# Reading a Loop-Rich Epitope: Changes to an Antibody Fv Against KWG Leptospira

A tyrosine near the end of the target chain is the landmark of this site. Its side chain offers a flat aromatic ring and a polar hydroxyl, and greasy residues crowd the loops around it. The target is KWG Leptospira from Moraxella lacunata, and the sequence shown may be only one domain of it.

Target sequence: MMKTLIKPLMLALSLLPLSALGCEMPEMSEYDTVSCLVDDLAKVAKNNKWGFAHKNGKQIIPIQYDDVLDFKEGLVGVSQNGKWGYIDKTGKMIIPIQYDFAFNFL

Starting design, an antibody Fv with chains VH and VL: VH: QVQLQESGPGLVKPSQTLSLSCTVSGGSITEDFYFWSWIRQYPGKGLEWIGYIADTGLAFYNPSLKSRITISQHTSENQFSLKLNSVTVADTAVYYCARLSVAGGPQFAFDIWGQGTMVTVSS VL: QSVLTQPPSASGSPGQSVTISCTGTSSDVRLLALVSWYQHHPGKAPKLIISEVSKRPSGVPDRFSGSKSGNTASLTVSGLQAEDEAEYYCSSLAYLLRPVFGGGTKLTVL

Every structure and every outcome here comes from computation, not from the bench, and any of the predictions may be mistaken. Residues are numbered sequentially along each chain, not by an antibody scheme.

The landmark is target Y99. In the starting design, VH F108 packs on it, as does VH Q107, and the backbone of VH V102 hydrogen-bonds to it. VH F33 and F35 cover target I94, VH L58 and F60 rest on target L75, and VL A33 and L34 meet target F101. Each variant below is built from the working design, meaning the best so far by prediction.

## 1. VH G105S

Q: G105 sits in CDR-H3. What happens when this glycine becomes a serine?

A: The variant is expected to be a stronger binder, so G105S joins the working design. Neither the old glycine nor the new serine holds a steady contact with the target. Elsewhere, VL L93 now packs on target F103, but nothing shows that the serine causes this. The contacts leave the gain largely unexplained.

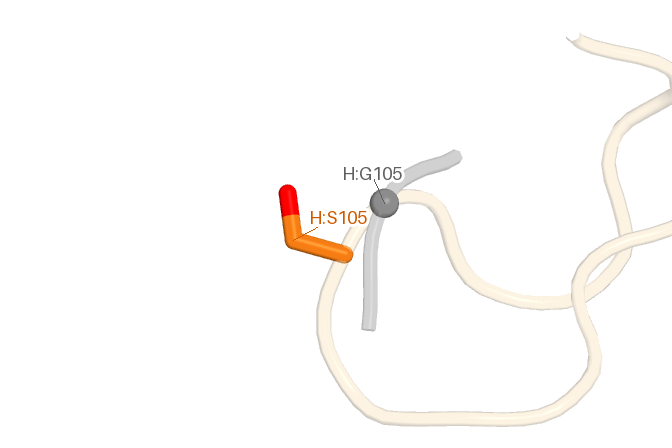
VH G105S, with the old side chain in gray and the new one in orange; no target residue (blue) is close enough to be drawn. Throughout, dashed lines are the polar contacts of just the one model drawn; the discussion ignores those that don't recur across predictions.

## 2. VH F60E

Q: F60 lies in CDR-H2. Can an acid replace this aromatic ring?

A: The modelled interaction gets far weaker, and F60 stays. The phenylalanine packs on target L75, whereas the model cannot settle on a position for E60. A likely reason is that a charged side chain is a poor partner for a greasy leucine.

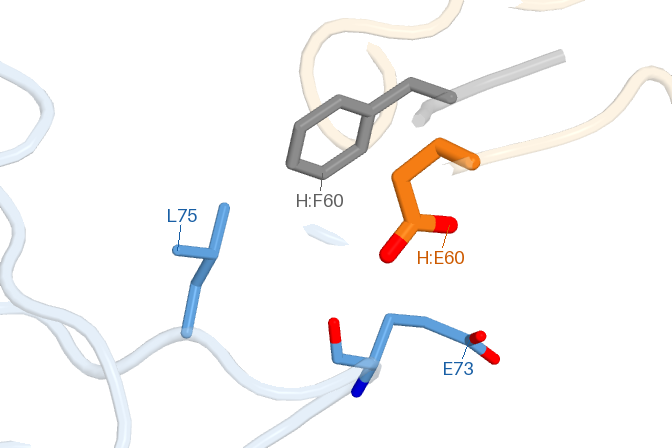
VH F60E beside target E73 and L75.

## 3. VH F60N / VL L97I

Q: The same CDR-H2 position now takes a neutral, polar asparagine, while L97 in CDR-L3 becomes isoleucine. How does the pair fare?

A: Predicted binding is about level with the working design, which is left as it was. N60 gives up the packing on target L75 and finds no steady contact in its place. I97 still packs on target Y86 and F103 and adds I95. That extra greasy contact may offset the loss at position 60, but the pair cannot show it.

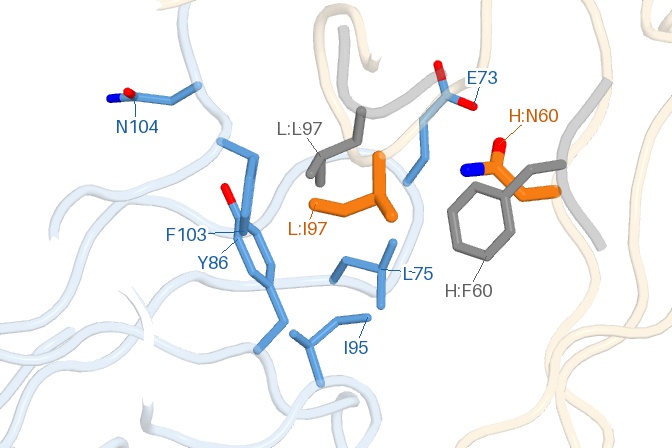
VH F60N and VL L97I, with target L75, E73, Y86, I95, F103 and N104.

## 4. VH A103G / VH P106N

Q: Two changes fall in CDR-H3: A103 loses its methyl group and P106 becomes asparagine. What follows?

A: This variant is expected to be a stronger binder, and both changes are carried forward. A103 packs on target P96; G103 makes only slight contact with P96, Q98 and Y99. Position 106 touches nothing steadily before or after. The backbone of neighboring VH G104 now hydrogen-bonds to target Q98, though VH Q107 and VL L34 lose their packing on Y99. Perhaps the smaller residue lets the loop sit closer, but the two changes are not separated.

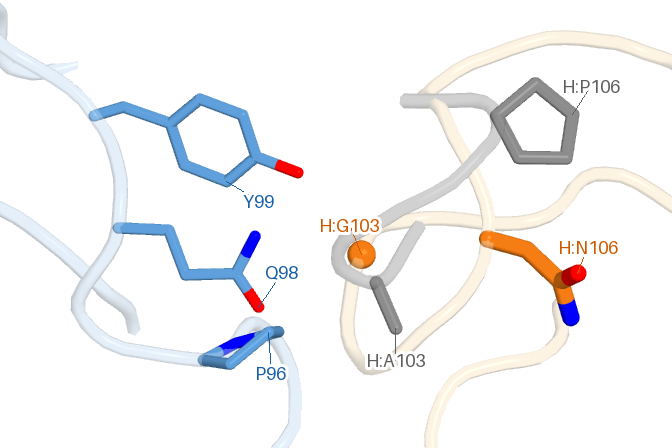
VH A103G and P106N near target P96, Q98 and Y99.

## 5. VH D32E / VH F35T

Q: In CDR-H1, D32 becomes the longer acid glutamate and F35 becomes threonine. Does the site accept both?

A: No: the modelled interaction gets weaker, and neither change is kept. D32 forms a salt bridge with target K92, and F35 packs on target I94. E32 and T35 hold no steady contact at all. Losing a charge pair and a greasy contact together fits the result, but how much each one matters stays open.

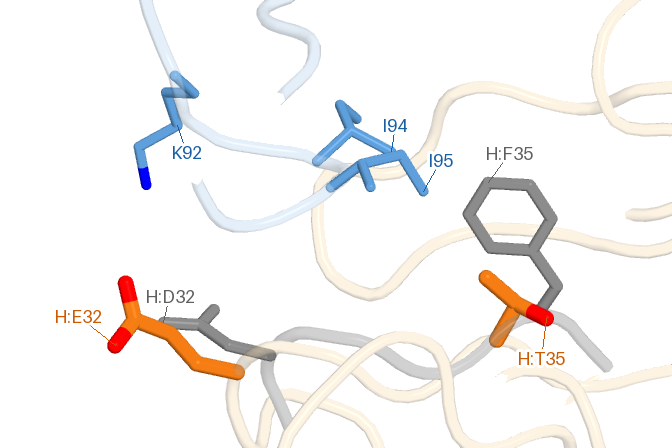
VH D32E and F35T near target K92, I94 and I95.

## 6. VH D55N

Q: D55, in CDR-H2, trades its negative charge for a neutral amide. Which way does the prediction move?

A: Upward: a stronger binder is expected, and N55 enters the working design. Both the aspartate and the asparagine make only marginal contact with target K92. Giving up a negative charge near a lysine would not obviously help, so neither the contacts nor simple charge reasoning explains this gain.

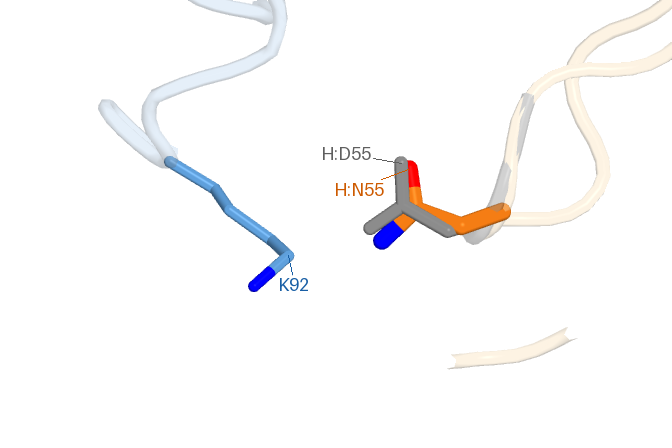
VH D55N beside target K92.

## 7. VH T56F / VL R98F

Q: Phenylalanine is introduced twice, at T56 in CDR-H2 and at R98 in CDR-L3. Do two more aromatic rings help a greasy site?

A: The variant is expected to be a far weaker binder, so both positions revert. T56 packs on target K92, while F56 moves to target I94. On VL, R98 and F98 both pack on target L106. Meanwhile VH L58 and F60 lose their packing on target L75. The bulky ring at 56 may push those neighbors away, though losing the arginine's charge could matter as well.

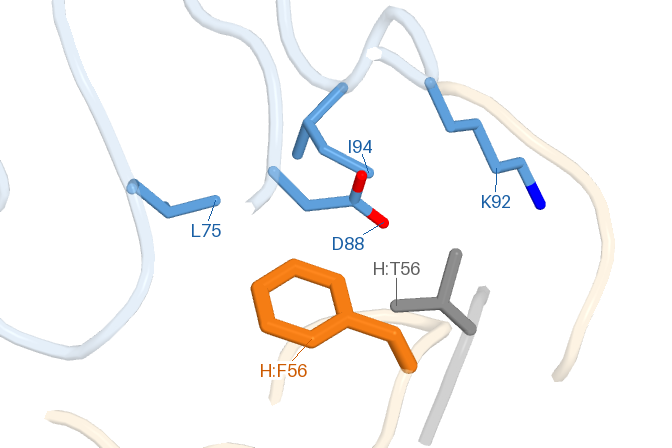
VH T56F with target K92, I94, L75 and D88.

## 8. VH G103E / VH G104P

Q: Both neighboring glycines of CDR-H3 are replaced, G103 by glutamate and G104 by proline. What does the loop lose or gain?

A: The modelled interaction gets weaker, and the glycines stay. In the working design their backbones hydrogen-bond to the target, G103 to Y99 and G104 to Q98. Afterwards E103 only grazes Q98, while P104 packs on P96 and Q98. VL L96 also loses a backbone pairing with target N104. The new packing apparently does not repay the lost hydrogen bonds; which replacement does more harm is unknown.

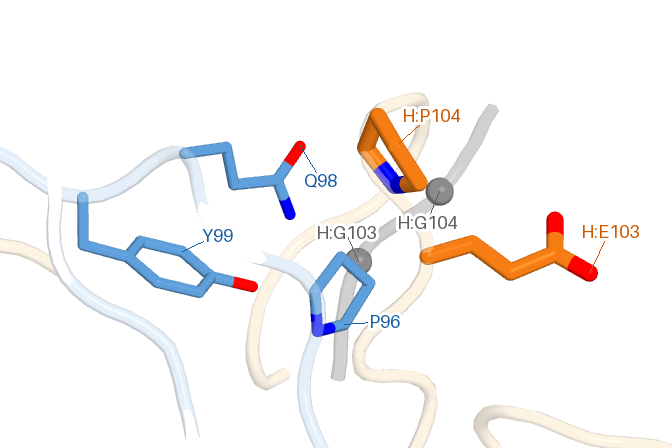
VH G103E and G104P near target P96, Q98 and Y99.

## 9. VH Q107P / VL L93I

Q: Q107 in CDR-H3 becomes proline, and L93 in CDR-L3 becomes isoleucine. Is the pair an improvement?

A: It is, by prediction: a stronger binder is expected, and both changes are adopted. Q107 has no steady contact, while P107 packs on target Y99. L93 makes slight contact with target F103, and I93 packs on it properly. VH G103 does lose its backbone hydrogen bond to Y99. Two greasy side chains meeting two aromatic rings is a sensible reason for the gain, which the pair shares.

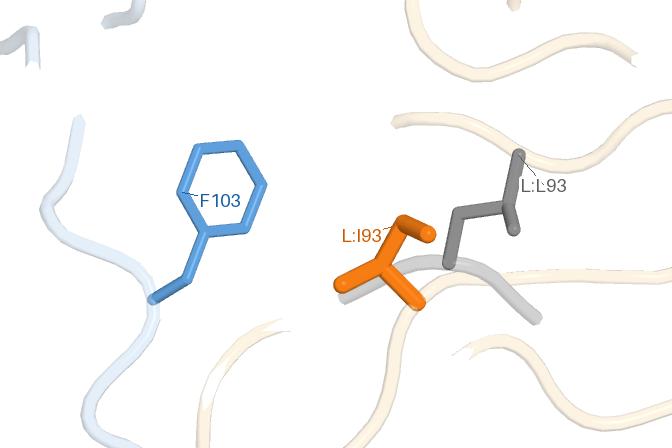
VL L93I beside target F103.

## 10. VL R98K

Q: R98, in CDR-L3, is exchanged for the other long basic residue. Does the choice matter?

A: Hardly: predicted binding is about the same, and the working design keeps its arginine. R98 forms a salt bridge with target E73, and so does K98. The positive charge seems to be what counts here, more than the group that carries it.

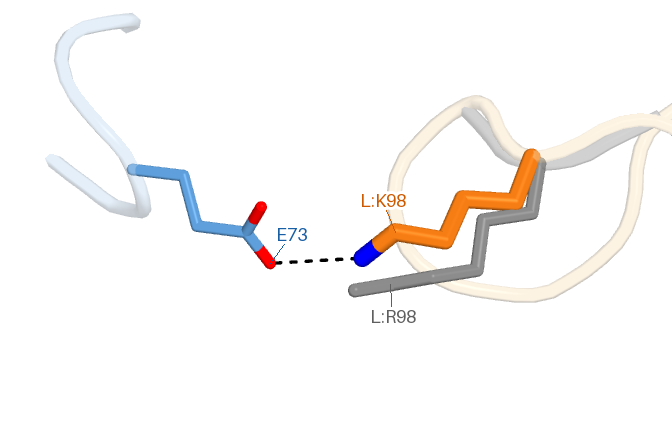
VL R98K beside target E73.

## 11. VH F33L

Q: F33 in CDR-H1 becomes leucine, which is still greasy but smaller and not aromatic. Is that close enough?

A: The variant is expected to be a far weaker binder, and F33 remains. The phenylalanine packs on target M93, I94, I95 and P96, while L33 reaches only P96. The salt bridge between VH D32 and target K92 disappears too. Since this change stands alone, it can be blamed: leucine probably lacks the size to cover the patch.

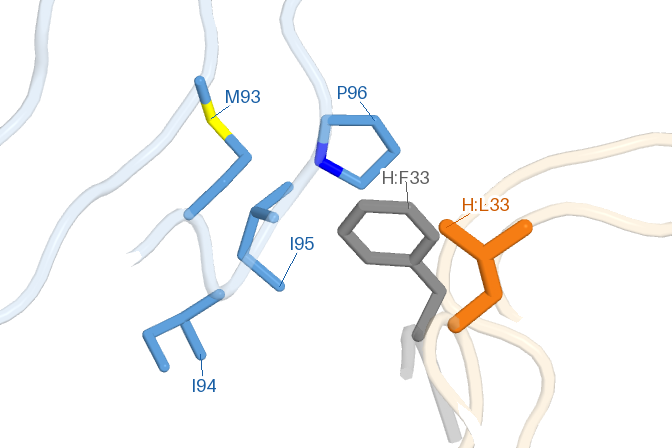
VH F33L with target M93, I94, I95 and P96.

## 12. VH F60K / VL L34R

Q: Two greasy residues become basic, F60 in CDR-H2 and L34 in CDR-L1. Can new charges find partners?

A: One does, yet the modelled interaction gets weaker and the working design stands. K60 trades packing on target L75 for a salt bridge with target E73. L34 packs on target Y99 and F103, whereas R34 packs on N104 instead. The salt bridge of VH D32 with K92 is also lost. One new charge pair seems not to cover these losses, but the two changes cannot be judged apart.

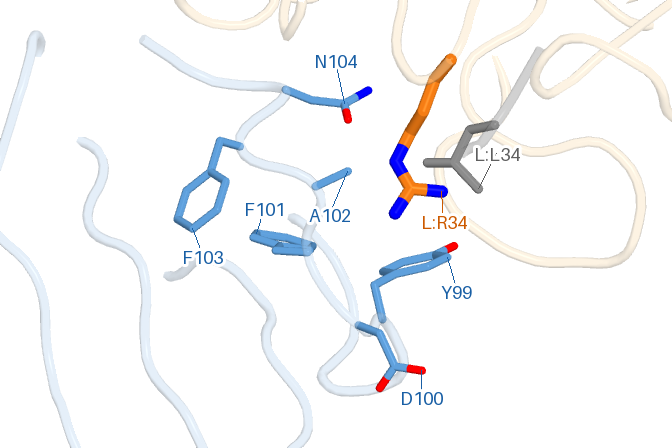
VL L34R near target Y99, F103, N104, F101, D100 and A102.

## 13. VH L58S / VH F108W

Q: L58 in CDR-H2 shrinks to serine, while F108 in CDR-H3 grows to tryptophan. What is the net effect?

A: A weaker binder is expected, and both changes are dropped. L58 packs on target G74 and L75; S58 holds nothing steadily. F108 packs on target I95, Y99 and F103, while W108 keeps the first two, adds a hydrogen bond to Y99 and loses F103. The small polar serine leaves a greasy contact empty, which may account for part of the drop.

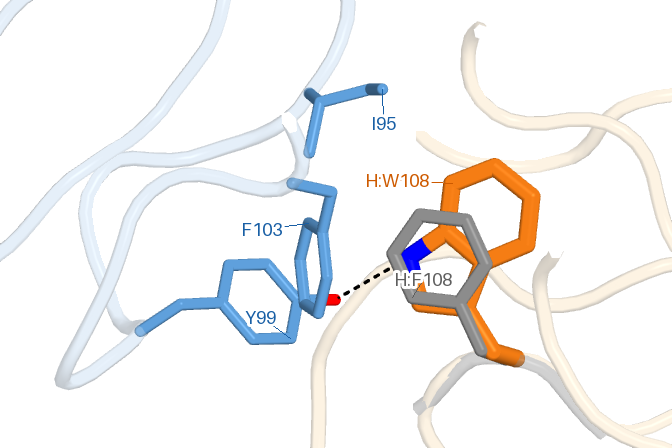
VH F108W with target I95, Y99 and F103.

## 14. VH F33V / VH L58Q

Q: Valine now takes position 33 in CDR-H1, and glutamine takes position 58 in CDR-H2. Can a polar contact balance a smaller greasy one?

A: The modelled interaction gets far weaker, and neither change is retained. Like the leucine tried earlier, V33 packs only on target P96, missing M93, I94 and I95. Q58 loses its packing on G74 and L75, though its side chain hydrogen-bonds to the backbone of target E73. The undersized residue at 33 is a probable cause, with the share of position 58 unknown.

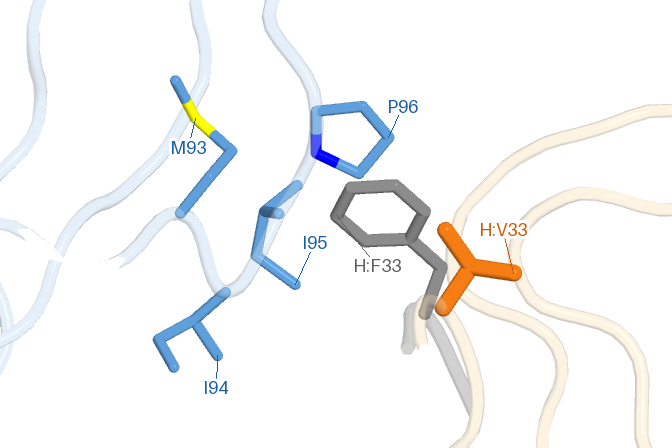
VH F33V with target M93, I94, I95 and P96.

## 15. VH P107E

Q: P107, in CDR-H3, becomes a glutamate. Does an acid suit this spot?

A: The variant is expected to be a weaker binder, so the proline stays. P107 packs on target Y99; E107 does so too and adds a hydrogen bond to target Q98. However, the backbone hydrogen bond from VH G104 to Q98 is lost, as is VL R30's packing on target F105. Those losses may outweigh the new bond.

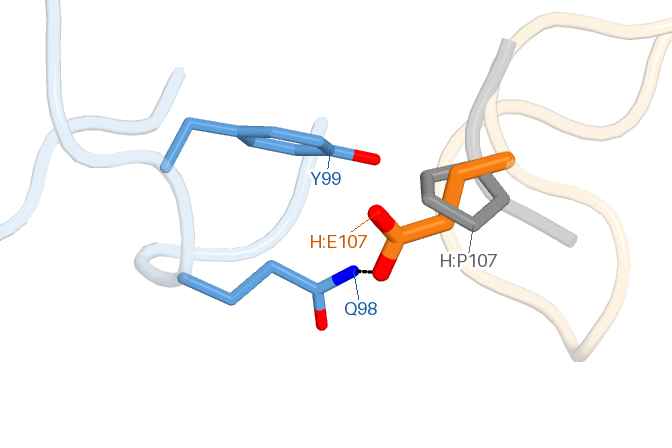
VH P107E near target Q98 and Y99.

## 16. VH G103S / VL A94P

Q: G103 in CDR-H3 gains a small polar side chain, and A94 in CDR-L3 becomes proline. Is there room for them?

A: A weaker binder is predicted, and both changes are set aside. G103 lightly touches target P96, Q98 and Y99, while S103 packs on P96. A94 and P94 both make only slight contact near target F105. The backbone hydrogen bond from VH G104 to Q98 goes missing again. Added bulk at 103 may disturb the loop, but A94P could contribute.

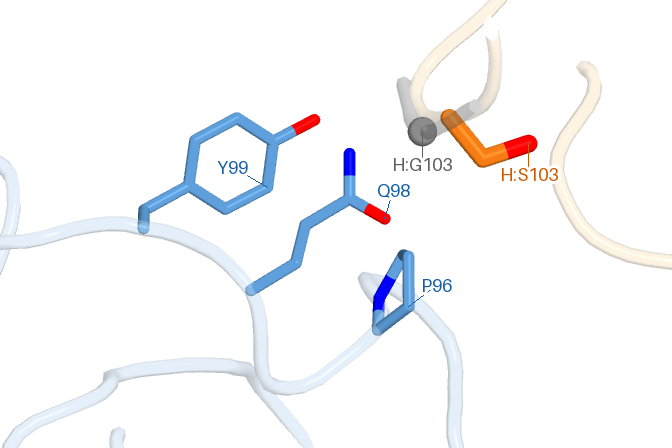
VH G103S near target P96, Q98 and Y99.

## The design that remains

The overall best is the variant from section 9. It carries VH D55N, A103G, G105S, P106N and Q107P, plus VL L93I, and is predicted to bind far more strongly than the starting design.

Final design: VH: QVQLQESGPGLVKPSQTLSLSCTVSGGSITEDFYFWSWIRQYPGKGLEWIGYIANTGLAFYNPSLKSRITISQHTSENQFSLKLNSVTVADTAVYYCARLSVGGSNPFAFDIWGQGTMVTVSS VL: QSVLTQPPSASGSPGQSVTISCTGTSSDVRLLALVSWYQHHPGKAPKLIISEVSKRPSGVPDRFSGSKSGNTASLTVSGLQAEDEAEYYCSSIAYLLRPVFGGGTKLTVL

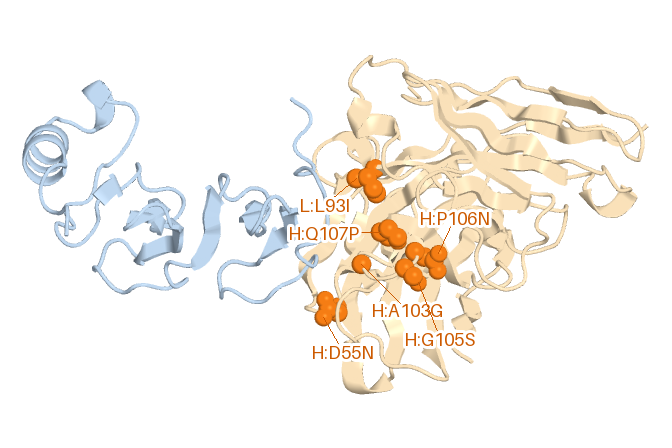
The whole final complex, with the target in pale blue, the binder in pale orange, and the side chains that differ from the start as orange spheres.

## What this target wants from a binder

The predictions favor a greasy, partly aromatic surface with a few well-placed charges. VH position 33 is the clearest case: it wants phenylalanine to span target M93 through P96, and leucine alone is expected to cost a great deal. VH F35, L58 and F108 also supply greasy contacts, though their replacements were only tried in pairs. At VH 60, phenylalanine suits target L75 and glutamate should be avoided; asparagine came out level, but only alongside VL L97I.

Near target Y99 and Q98, the predictions favor glycine at VH 103 and 104, with the backbone of G104 bonding to Q98. Larger residues at 103 did worse, though never tested alone. Proline at VH 107 is preferred to glutamate. On VL, greasy residues at 34, 93 and 97 suit target F103.

For charge, VL 98 wants a basic residue facing target E73, and arginine and lysine look equivalent. VH D32 pairs with target K92 and is best left alone. A new polar contact is no sure repayment for lost packing, and the gains from VH G105S and D55N remain unexplained.